User: What is the target, and where does the binder sit?

Target sequence: MIVVDASAAVHLALRDALPRLGPHDAVAPSLLWSETTSAIRHLAWRGDLEQELAERTVRALAEAPIRREPPSSLSLDALRVAARLGWVRTYDAEYLALAERLEVPLLTLDARLSRTARELVGLVPPDSI

Starting nanobody: DVQLVESGGGLVQPGGSLRLSCAASGRPLSLVNLGWFRQAPGKEREFVVAINLFDETEDAVSLEGRFTISRDNAKNTVYLQINSLRPEDTAVYYCASTSGIGFHPSVEEEDYDYWGQGTLVTVSS

Modelled complex:
Amino acid sequence: MIVVDASAAVHLALRDALPRLGPHDAVAPSLLWSETTSAIRHLAWRGDLEQELAERTVRALAEAPIRREPPSSLSLDALRVAARLGWVRTYDAEYLALAERLEVPLLTLDARLSRTARELVGLVPPDSI
Amino acid sequence: DVQLVESGGGLVQPGGSLRLSCAASGRPLSLVNLGWFRQAPGKEREFVVAINLFDETEDAVSLEGRFTISRDNAKNTVYLQINSLRPEDTAVYYCASTSGIGFHPSVEEEDYDYWGQGTLVTVSS
Repeated sequence: MIVVDASAAVHLALRDALPRLGPHDAVAPSLLWSETTSAIRHLAWRGDLEQELAERTVRALAEAPIRREPPSSLSLDALRVAARLGWVRTYDAEYLALAERLEVPLLTLDARLSRTARELVGLVPPDSI
Repeated sequence: DVQLVESGGGLVQPGGSLRLSCAASGRPLSLVNLGWFRQAPGKEREFVVAINLFDETEDAVSLEGRFTISRDNAKNTVYLQINSLRPEDTAVYYCASTSGIGFHPSVEEEDYDYWGQGTLVTVSS
């Protein structure tokens, strides 16, 4: 079981590689789908992604083998993680809180989150996917 | 292979302004973190400013907002606007890029995989 963040999900989606998550029992907070859709919209708005491809990408993310894990206490755990790390916002802290609660590694391609996360949770090697 | 080439350095007077450019080749800059760092003579390289894929920025508080990052993805170029130049801003300025998708501006040089060779800015006294 692994937790997947938005950076990894968008990367895999743009490379048509989301099905590679199937063997890994991927899970994420419900935030994942909002955050990935926002990222894809930003790319389309900026002209970096054609609208038709953006729509297919969002659909692929919705159908991806990623389980939505919205436990009732995750918001409190995310607040506590953010406070412990000195973060103003809790969005990334939701991914860390879920990985910490489930005692599973995090898959992220964001360098800042990778550096911070390895102090709290294990990291999935990106080339293992 | 990503190549980053800085330009626009030179001699400027105190209180002046300068815009540095960093042209990238080999890979689009649209999805990655981009950052500017500088190294003054005899000092360690330090963070200046960064931008993520959402055009959200983070800057070094000690620089008092005088440094602004921007990018032009059509030209595959990132910029550093330096205002109100001071003699302590004399340094070699480096642009840097992550290899992965950058959801967060990164302030740590260890997070950056690709580096330019730098451009010298000299502020006269």

Advisor: The target is ribonuclease VapC from Actinomycetota. Its largely helical site includes a pocket around A6, S7, V10 and A39, acidic D92 and D110, and basic R46, R112 and R115. Numbering runs sequentially along each chain, without an antibody scheme. All structures and binding outcomes here are predictions, untested by experiment.

User: Is F54T+H104S a predicted gain, loss or wash?

Advisor: A gain, making it the reference. In the binder's CDR2, T54 still lies against target A39 and H42 and adds a backbone hydrogen bond to H42. In CDR3, S104 keeps histidine's hydrogen bonds to target D92 and D110. Small polar residues seem sufficient, though neither earns the credit alone.

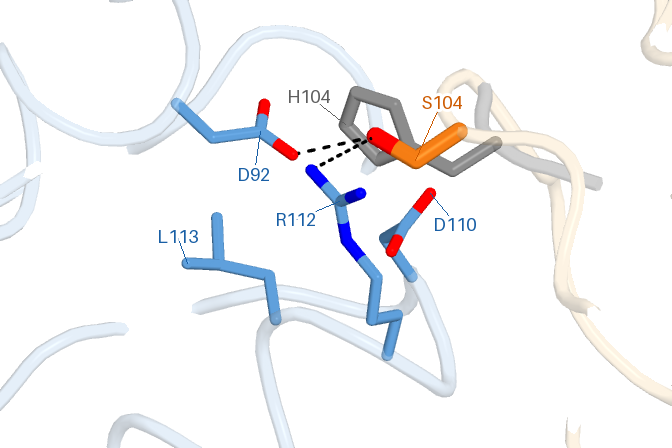
H104S beside target D92, D110 and R112, with the old side chain gray, the new one orange and target residues blue. The close-ups each come from a single predicted structure, whose polar contacts are dashed; the text goes by what most predictions agree on, which may be fewer bonds.

User: Does T54F+D55G+S104H improve predicted affinity?

Advisor: No, it drops sharply, with no reliable pose. This is simply the starting design plus D55G, which suggests the binder's D55 matters: its carboxylate forms a salt bridge with target R46 and a hydrogen bond to H42, both beyond glycine.

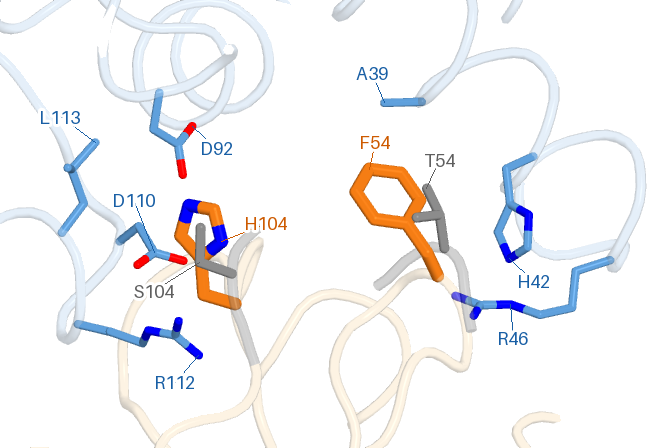
S104H and T54F with target A39, H42, D92 and D110.

User: How does G102Y+S106D+D111E fare?

Advisor: Far worse in the model, which cannot place it confidently. In the reference's CDR3, G102 grazes target D110, S106 grazes target R115, and D111 pairs with that arginine. Glutamate preserves the charge, so its extra length, tyrosine's bulk or the added aspartate could be responsible.

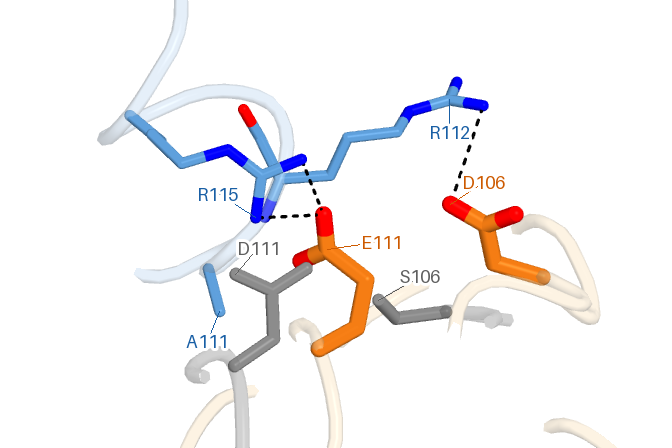
D111E and S106D near target A111, R112 and R115.

User: What is predicted for D55G+I101R?

Advisor: Decline, and a steep one, leaving the pose uncertain. The binder again loses its acidic partner for target R46. It also trades I101, which rests on target S7, V10 and H11, for a long, charged residue that may suit that patch poorly.

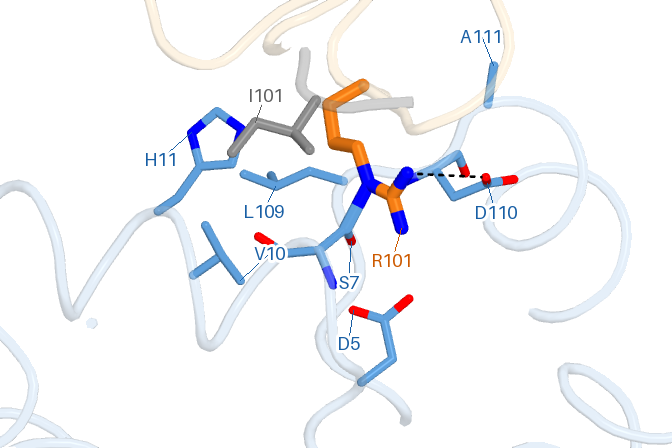
I101R near target S7, V10 and H11.

User: Is D55Q+E110Q a predicted improvement or regression?

Advisor: A large regression. The binder's neutral Q55 only brushes target H42 and R46, losing the hydrogen bond and salt bridge. Its Q110 still touches target R115, but without a salt bridge. A new pairing of binder E58 with target R89 apparently cannot compensate.

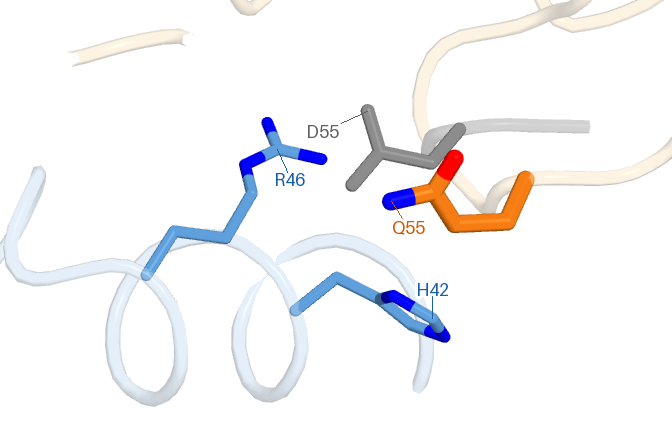
D55Q beside target H42 and R46.

User: How does T54F+E58Q+S106Q compare in expected affinity?

Advisor: It falls far short, with no dependable pose. The binder's E58 and S106 hardly reach target R89 and R115, respectively, and the starting design accommodates F54. The contacts leave a drop this large unexplained.

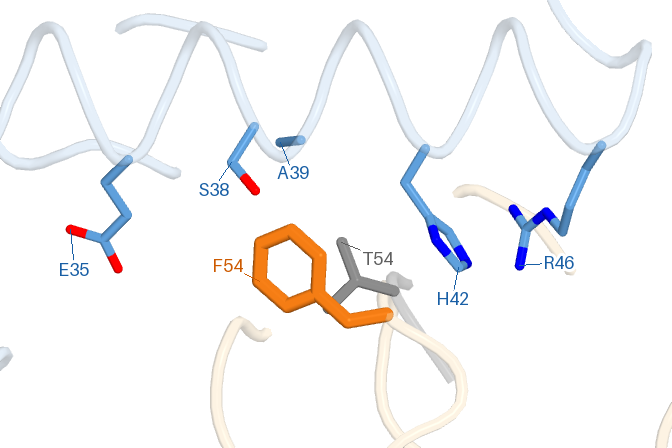
T54F near target A39, H42 and R46.

User: Gain, loss or wash for T54N+F103P+D111T?

Advisor: A heavy predicted loss, with no settled placement. The binder's F103 fills the pocket of target A6, S7, V10, E35 and A39, while its backbone bonds to target D110. Proline lacks both the aromatic ring and the backbone NH. The mutant also removes the charge facing target R115 and alters the contact with H42, so the causes are entangled.

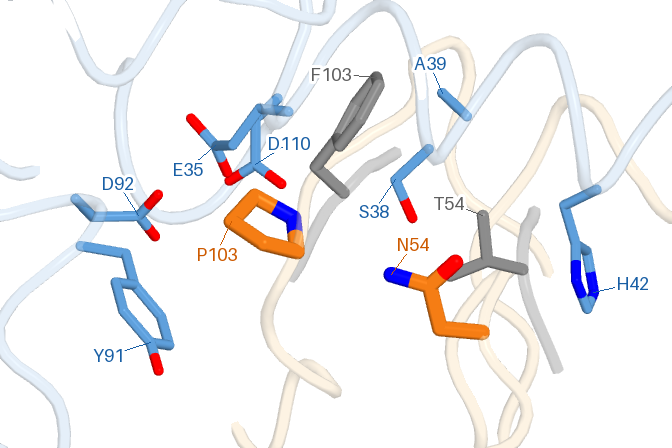
F103P and T54N near target E35, A39, H42 and D110.

User: Does L53V+D55R+S104G raise the computed affinity?

Advisor: No, it plunges, and no trustworthy pose emerges. Arginine at binder position 55 would face target R46, probably turning attraction into repulsion. Glycine removes the binder hydroxyl that bonds to target D92. Binder L53 bonds to R46 through its backbone, so valine's effect is unclear.

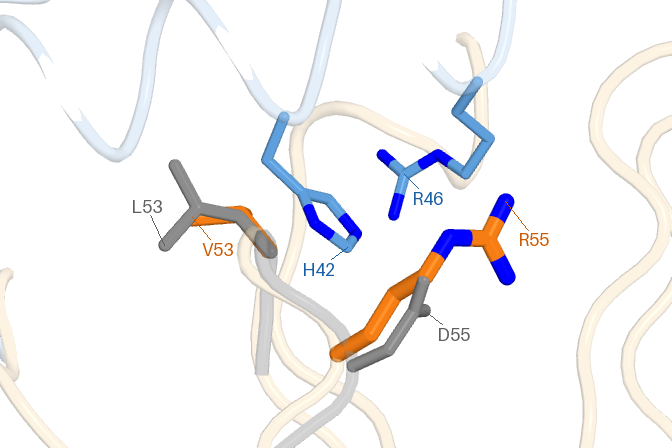
D55R and L53V beside target H42 and R46, with the mutant laid onto the reference's pose.

User: How does S30D+G102Y fare against the reference?

Advisor: Much worse by prediction, without a credible pose. In CDR1, the backbone of the binder's S30 bonds to target R46, and an aspartate there might be repelled by target D48 nearby. Tyrosine at binder position 102 could also crowd the loop.

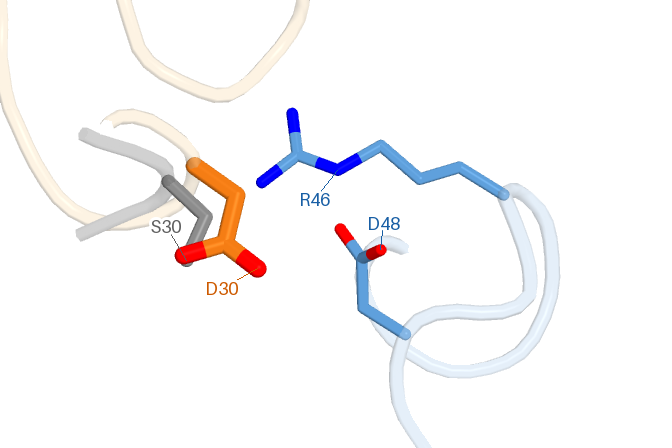
S30D near target R46 and D48.

User: What is the predicted consequence of T54V+T98I?

Advisor: A severe decline, with the placement unresolved. Valine matches the shape of binder T54, against target A39 and H42, but lacks its hydroxyl. Binder T98, in CDR3, scarcely meets target A111. These contacts offer no clear explanation.

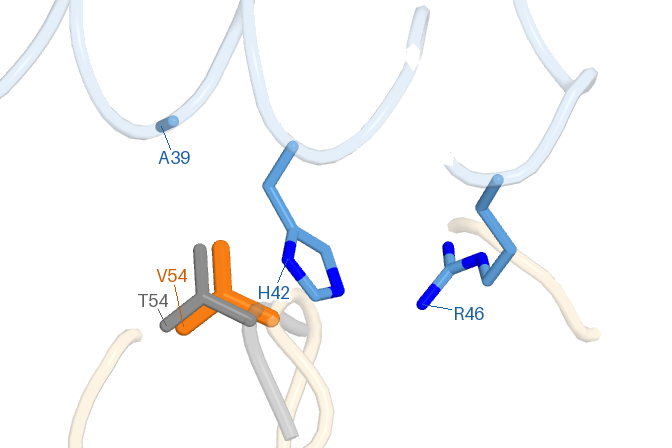
T54V beside target A39, H42 and R46.

User: Is T54V+I101V+D113A an improvement or a regression?

Advisor: A predicted improvement, and the new reference. The binder's V54 keeps threonine's packing and backbone bond, which casts suspicion on T98I in the previous mutant. Its V101 retains target S7 and H11 but releases V10, while position 113 has no lasting contact before or after. Binder P105, S106 and D111 gain contacts with target R112, although binder E110 loses its salt bridge to R115. CDR3 may be seated better, but no single substitution is isolated.

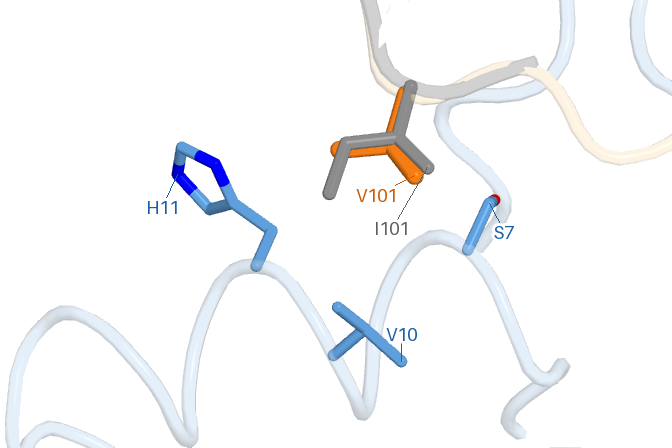
I101V beside target S7, V10 and H11.

User: How does V101L+F103R+D111Y compare?

Advisor: Its expected affinity is far lower, and its pose doubtful. The binder's R103 would bring charge into a largely nonpolar pocket, even with target E35 nearby. Tyrosine cannot reproduce binder D111's salt bridge to target R115, and leucine reshapes the contact with target S7 and H11.

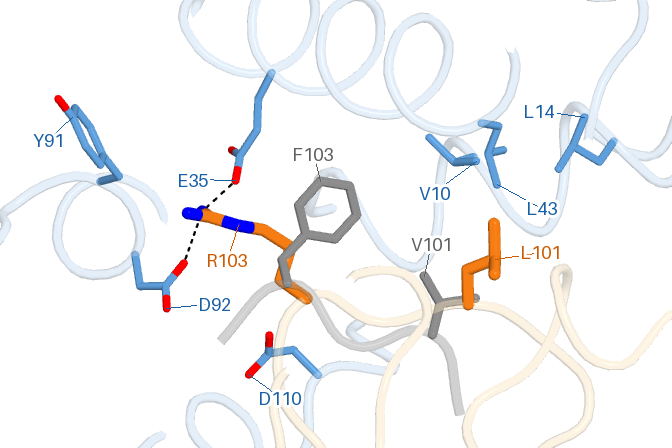
F103R and V101L near target V10, E35, D92 and D110.

User: Is N33S+V107T+E110Q a gain, loss or wash?

Advisor: A predicted gain, so it becomes the reference. The binder's Q110 rests on target R115 as glutamate did, suggesting that D55Q drove the earlier D55Q+E110Q loss. Neither S33 in CDR1 nor T107 in CDR3 holds a steady contact. Binder S104 adds a hydrogen bond to target D110, while binder P105 and S106 let go of R112. The benefit may be indirect.

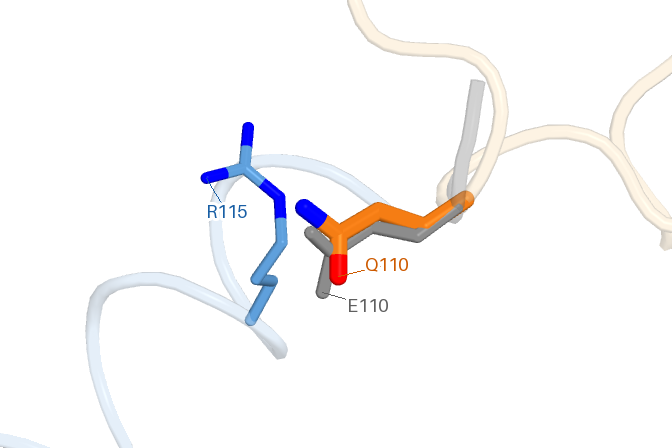
E110Q beside target R115.

User: Does L31F+D55N+F103L improve modelled affinity?

Advisor: No, it drops greatly, and the model finds no convincing pose. Asparagine keeps the size of binder D55 but loses the charge that suits target R46. Phenylalanine may crowd target L14 and L43, where binder L31 nestles, and leucine may underfill the pocket that binder F103 occupies.

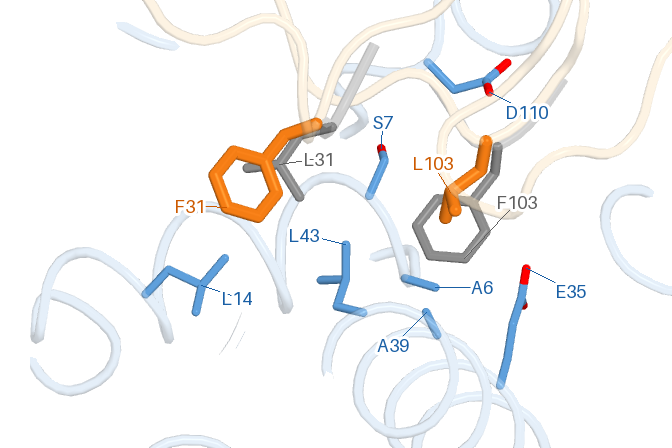
F103L and L31F near target A6, L14, A39 and L43.

User: How does L53W+F103W+D111I fare?

Advisor: Far worse in the prediction, with no assured placement. Tryptophan keeps binder position 103 aromatic but may be too large for the pocket. The other tryptophan adds bulk near target R46, and isoleucine forfeits the salt bridge to target R115.

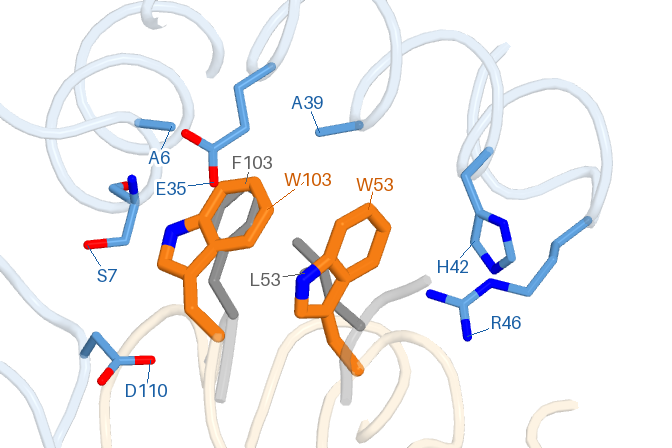
F103W and L53W near target A6, A39, H42 and R46.

User: What is expected of L31D+G102T?

Advisor: Decline, by a wide margin, with the pose undetermined. Aspartate puts a charge where the binder meets the hydrophobic target residues L14 and L43. Threonine, like tyrosine, may restrict a backbone shape that binder G102 permits.

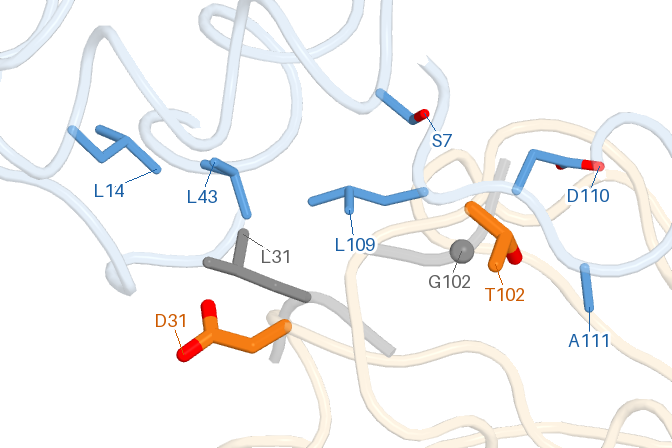
G102T and L31D near target L14, L43 and D110.

User: Which design is best overall, and what does this target want?

Advisor: The best carries N33S+F54V+I101V+H104S+V107T+E110Q+D113A. It is predicted to be far better than the start, with a confidently modelled interface.

Final sequence: DVQLVESGGGLVQPGGSLRLSCAASGRPLSLVSLGWFRQAPGKEREFVVAINLVDETEDAVSLEGRFTISRDNAKNTVYLQINSLRPEDTAVYYCASTSGVGFSPSTEEQDYAYWGQGTLVTVSS

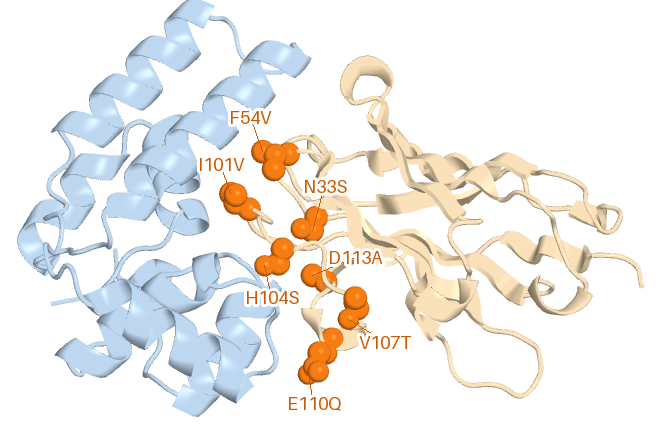
The whole final complex, with the target pale blue, the binder pale orange and side chains that differ from the start as orange spheres.

The predictions favor a binder with aspartate at 55 for target H42 and R46, aspartate at 111 for target R115, phenylalanine at 103 in the pocket, and leucine at 31 against target L14 and L43. Compact residues suit the binder positions around them: valine or threonine at 54, valine at 101, glycine at 102 and hydrogen-bonding serine at 104. Binder position 110 needs no charge.

Every mutant has several substitutions, so these preferences are inferences. The predictions argue against removing either aspartate's charge, replacing F103, enlarging G102, or putting charged side chains on the target's hydrophobic patches.